# Mutations in a minibinder against the copper chaperone PCu(A)C

The target is the copper chaperone PCu(A)C from Gammaproteobacteria.

Target sequence: MLKMFRLVMVLFAASYTALAGAADMGAMVMHPWVREAPPTAAALGAFMVLQNHGAKPLVLVGAESAAAGEVQLHRTVMADGMAKMIRQNSIEIPAGGQVEFKPGDYHLMLMKPKQVLKAGDKVGITLKFKDGSSLPATFEVRAGMAMPMNHGNMHSGH

Starting binder sequence: EDIEEFLDAVEKGDGMVSIKKMIKFLKKQLKEGNDLKSLMEELEKAKVAAQAFVQFLADQADQGNPKDLKSLIKSLEKALAKQ

All structures and effects described here are predictions from a model, and none has been checked by experiment.

## 1. E44Q and Q51Y

Combining E44Q in binder helix 3 with Q51Y in helix 4 leaves predicted affinity about the same as in the starting design. Residue 44 loses its charge and shifts from target A41 to P38, while the new tyrosine lies against target A43 instead of A42. Binder V17 also loses contact with target M85. The pair mostly trades one contact for another, and the starting sequence remains the working design.

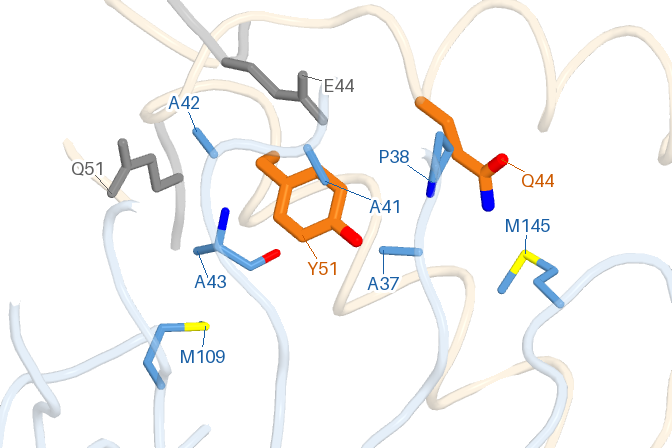
Q51Y and E44Q, with old side chains in gray, new ones in orange and target residues, including P38, A41, A42 and A43, in blue. Each close-up shows one of several predicted models, with close polar atoms joined by dashes; the text follows the consensus of the predictions, so the two can differ.

## 2. F56H

With F56H in helix 4, the design is far less likely to bind, by the model. The phenylalanine sits among target T76, M78, A83 and M85, a largely nonpolar patch of strand residues. Histidine is smaller and more polar, so it probably suits this patch poorly, although the variant cannot be placed reliably on the target. F56 stays.

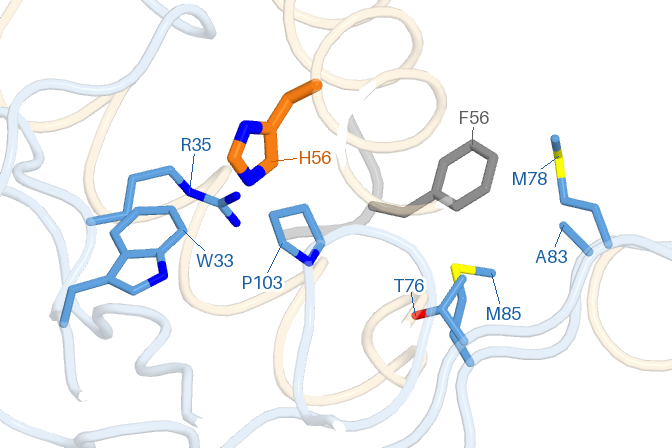
F56H laid onto the earlier design's pose, near target T76, M78, A83 and M85.

## 3. K67R

The loop mutation K67R is predicted to be harmless but brings no gain. The lysine has no consistent partner on the target, whereas arginine forms a hydrogen bond to the backbone of target M145. A bond between two loops may barely repay the cost of ordering them. The mutation is not kept.

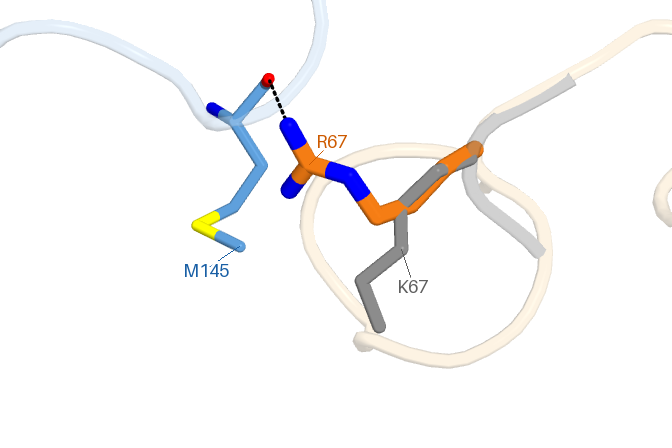
K67R beside target M145, with the old binder laid onto the new pose.

## 4. Q51E

Predicted binding is weaker with Q51E in helix 4. The glutamine rests against target A42, and the model offers no dependable arrangement for the variant. Because the two side chains are nearly the same shape, the likely cost is placing a negative charge against a nonpolar surface. The working design keeps Q51.

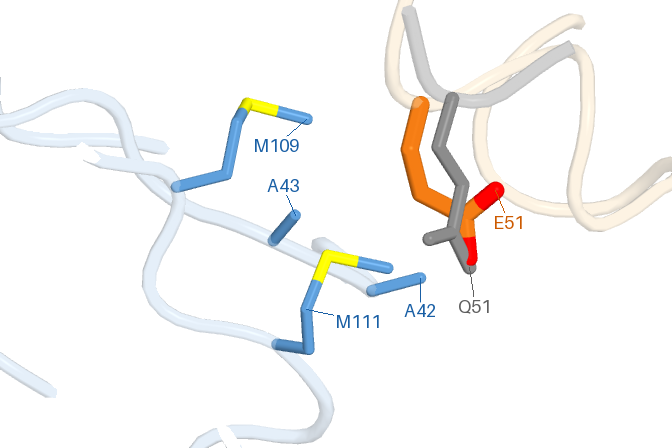
Q51E with target A42, A43, M109 and M111.

## 5. A58V

A58V, also in helix 4, is predicted to destabilize the complex. The alanine lies against target R35, which forms salt bridges with binder D59 and D62. A branched valine may crowd that arginine, and it is also less favorable in a helix. The variant's position is too uncertain to separate these explanations, and A58 is retained.

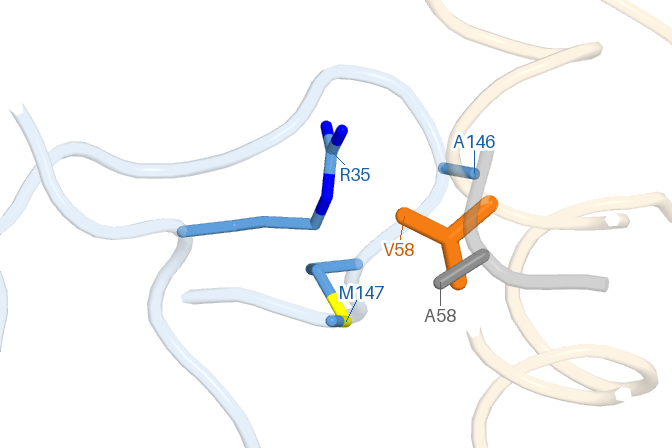
A58V with target R35, A146 and M147.

## 6. M40L and P66A

Predicted affinity increases when M40L in helix 3 is paired with the loop mutation P66A. Leucine preserves the methionine's contact with target M147, and A66 grazes target M145 and A146, where proline made no lasting contact. Binder L36 also gains contact with target A146, and binder E44 with target P38. The binder may fit the target's M145–M147 loop better, but neither mutation can be credited alone. Both enter the working design.

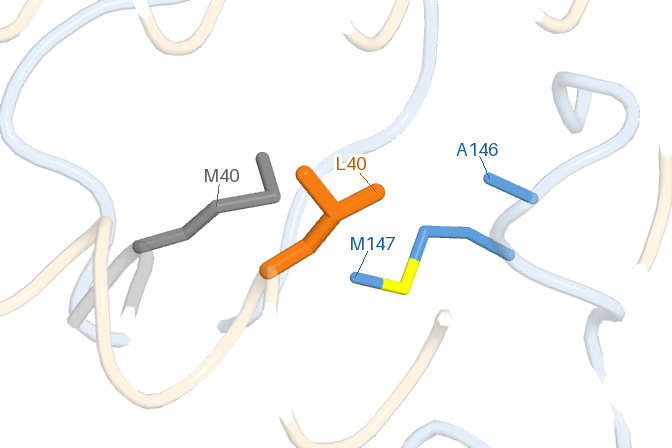
M40L with target A146 and M147.

## 7. E44A

E44A in helix 3 is predicted to stabilize the complex further. Alanine keeps the glutamate's contacts with target P38 and A41, and its backbone gains a hydrogen bond to that of target A42. In this model, binder F53 also meets target M85, and binder Q55 reaches target L44. A small, uncharged side chain plausibly lets the helix settle closer to the target loop. E44A is carried forward.

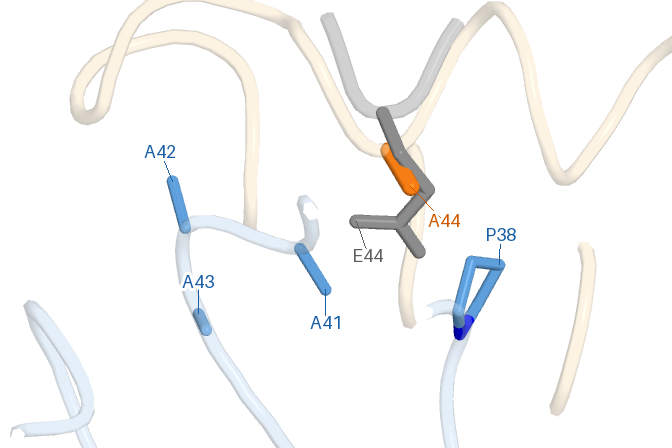
E44A with target P38, A41, A42 and A43.

## 8. D59Y

Predicted affinity decreases sharply with D59Y in helix 4. The aspartate forms a salt bridge with target R35 and a hydrogen bond to the backbone of target G104. Tyrosine still lies against target P103 and G104 but makes neither polar interaction. Binder Q55 also loses its hydrogen bonds to R35, and binder L36 parts from target A146. The bulky, neutral ring appears to disrupt the network around the arginine, so D59 stays.

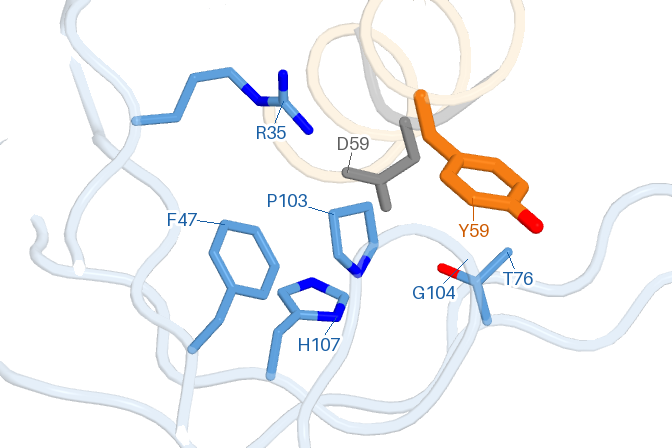
D59Y with target R35, F47, P103 and G104.

## 9. K45Y and D62N

Together, K45Y in helix 3 and D62N in helix 4 are predicted to be harmful. Tyrosine makes fuller contact with target T40 than lysine did. Asparagine, however, gives up the aspartate's salt bridge to target R35 and its hydrogen bond to the backbone of target M145. Binder L36, A58 and N65 lose contacts as well. The missing charge is a plausible cause, though the two mutations are not separated, and neither is kept.

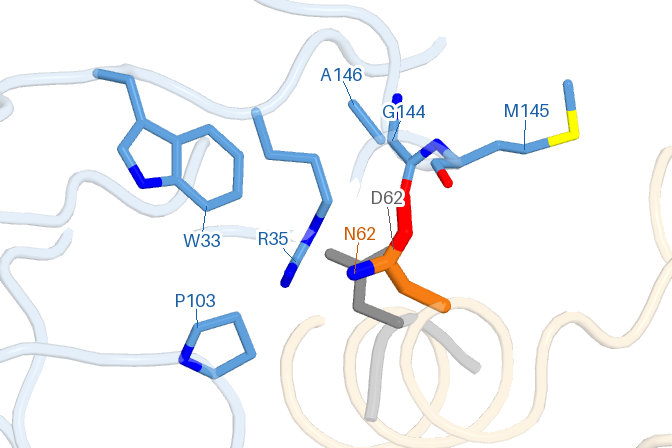
D62N with target R35, P103, G144, M145 and A146.

## 10. M16E and N65K

Predicted binding is essentially unchanged by M16E in the binder's strand together with N65K in a loop. Residue 16 stays against target K84, and residue 65 against target M145. Although glutamate could in principle pair with that lysine, no salt bridge appears. The working design is left as it is.

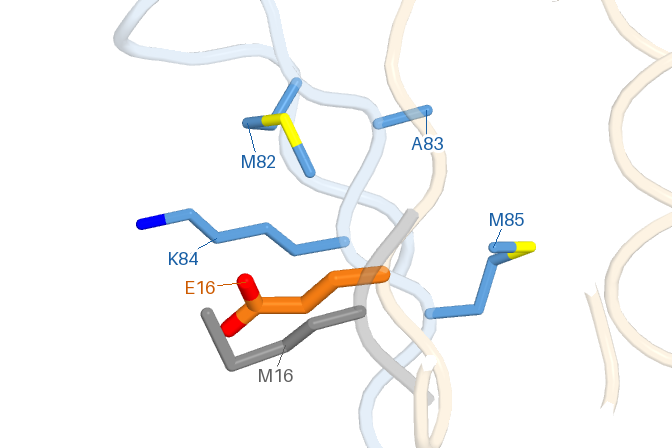
M16E with target M82, A83, K84 and M85.

## 11. F53V and A79E

A design with F53V in helix 4 and A79E in helix 5 is about as likely to bind as the working design, by the model. The smaller valine only brushes target M85, while glutamate maintains the alanine's contact with target M78. Binder Q83 moves a hydrogen bond from the backbone of target G81 to that of target A79. The ring at position 53 seems dispensable in this pairing. Neither mutation is adopted.

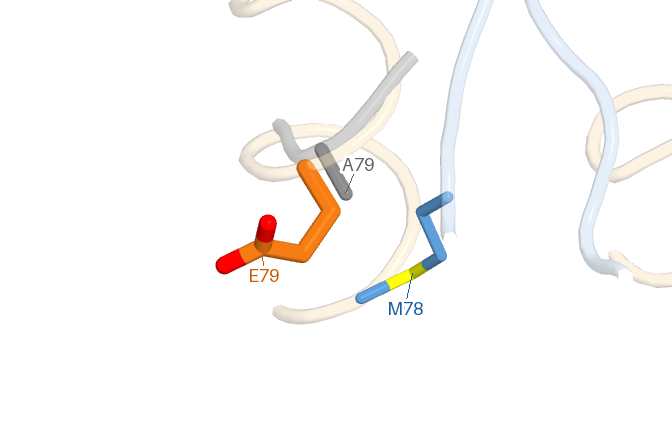
Binder mutation A79E beside target M78.

## 12. M16E

On its own, the strand mutation M16E is predicted to be harmless, with no benefit. Glutamate lies along target K84 as methionine does, in agreement with design 10. The flanking binder residues G15 and V17 bond to the target backbone through their own main chain, which may explain why this side chain matters little. M16 remains.

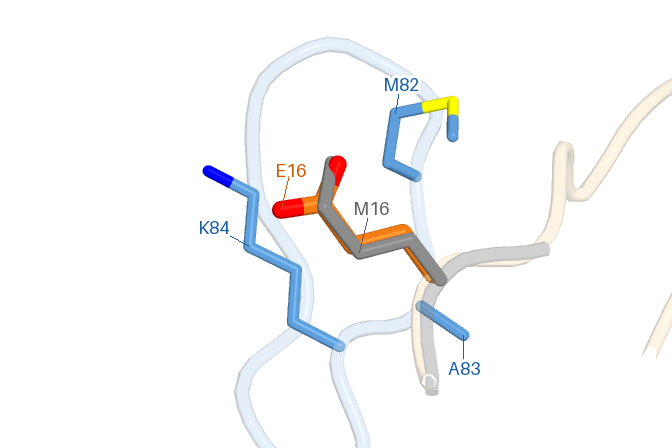
M16E with target M82, A83 and K84.

## 13. D59Q and A79L

Predicted binding is much weaker with D59Q in helix 4 and A79L in helix 5. Glutamine keeps the hydrogen bond to the backbone of target G104 and touches target F47, but the salt bridge to target R35 is gone. Leucine stays against target M78. Elsewhere, binder S18 gains a contact, while I19, L36 and A44 lose packing. A79L may contribute, but the parallel with design 8 points to the lost charge at position 59. Both mutations are discarded.

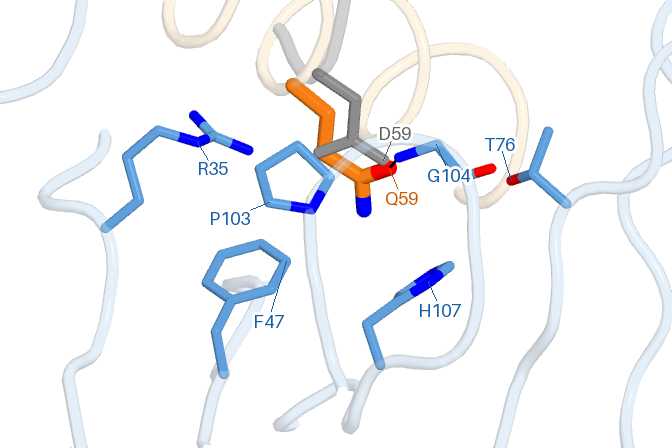
D59Q with target R35, F47, P103 and G104.

## 14. Q55N

Q55N, which shortens a helix 4 side chain by one methylene, is predicted to be helpful. The glutamine hydrogen-bonds to target R35 and to the backbone of target A43 and G45. Asparagine keeps the bonds to R35 and the packing against target M109, but exchanges A43 and G45 for target H107. Contact with target L44 is lost, as is the backbone bond between binder A44 and target A42. The shorter amide may fit this polar site well enough to outweigh those losses, and it joins the working design.

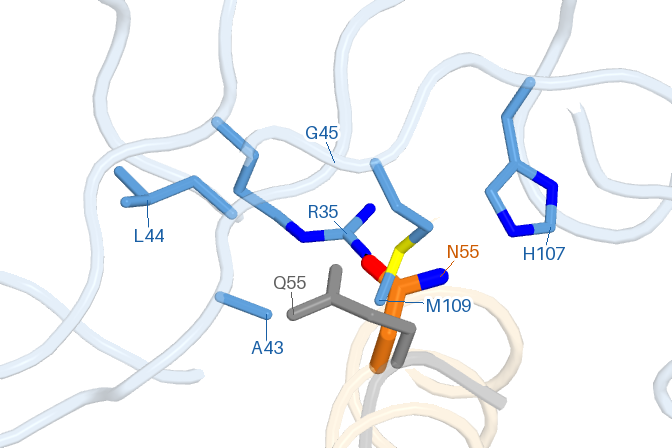
Q55N with target R35, A43, G45, H107 and M109.

## 15. F56H

When F56H is made in the current working design, predicted affinity decreases, though less steeply than in design 2. Here histidine occupies the same site as phenylalanine, against target T76, M78, A83 and M85. The contacts alone therefore do not explain the loss, which may reflect the cost of burying a polar ring among methionines. F56 is again retained.

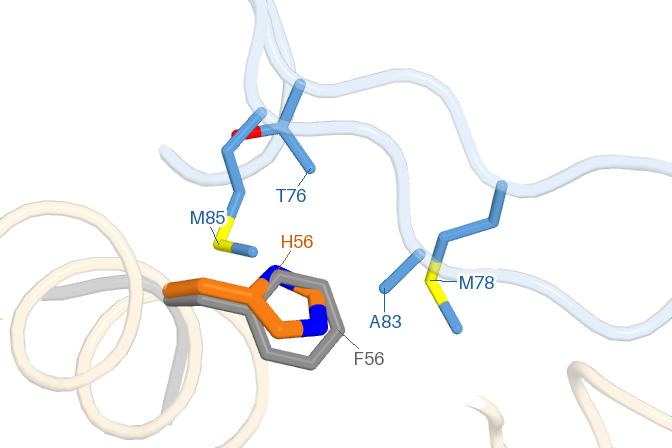
F56H with target T76, M78, A83 and M85.

## 16. K37R

K37R in helix 3 leaves predicted affinity about where it was. The lysine only skims target A146 and N150, whereas arginine rests against target M147. As in design 3, an added arginine contact with this target loop brings no evident advantage, and the mutation is not kept.

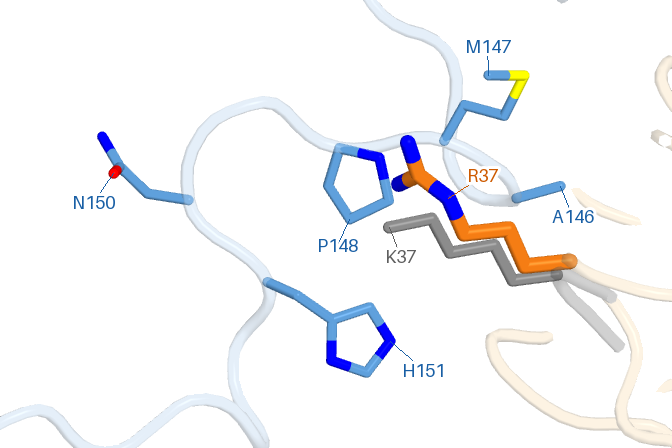
K37R with target A146, M147 and N150.

## Final design and what the predictions favor

The best design is design 14, which carries M40L, E44A, Q55N and P66A. Its predicted binding is much stronger than that of the starting design, and its interface is modelled with confidence.

Final binder sequence: EDIEEFLDAVEKGDGMVSIKKMIKFLKKQLKEGNDLKSLLEELAKAKVAAQAFVNFLADQADQGNAKDLKSLIKSLEKALAKQ

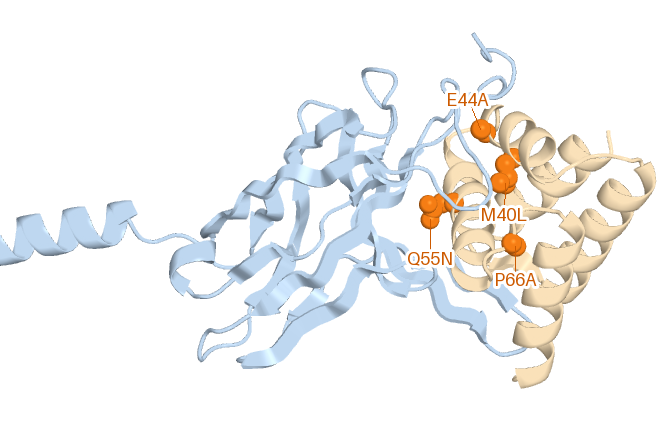
The final complex, with the target in pale blue, the binder in pale orange and side chains that differ from the start as orange spheres.

The predictions favor a binder whose helix 4 surrounds target R35, with acidic side chains at positions 59 and 62, a small alanine at 58 and a short amide at 55 that also reaches target H107. On the same helix, position 56 is best served by a nonpolar aromatic ring against target T76, M78, A83 and M85. Binder G15, V17 and I19 add backbone hydrogen bonds along target G81–M85. On helix 3, alanine at 44 suits target P38 and A41, while leucine at 40 is favored in combination with alanine at loop position 66.

The changes to avoid, by the model, are loss of the charge at binder position 59 and probably 62, histidine at 56, valine at 58 and glutamate at 51. The substitutions tried at 16, 37, 53, 65 and 67 are tolerated without predicted gain, so an extra peripheral contact is not by itself a sign of a better design.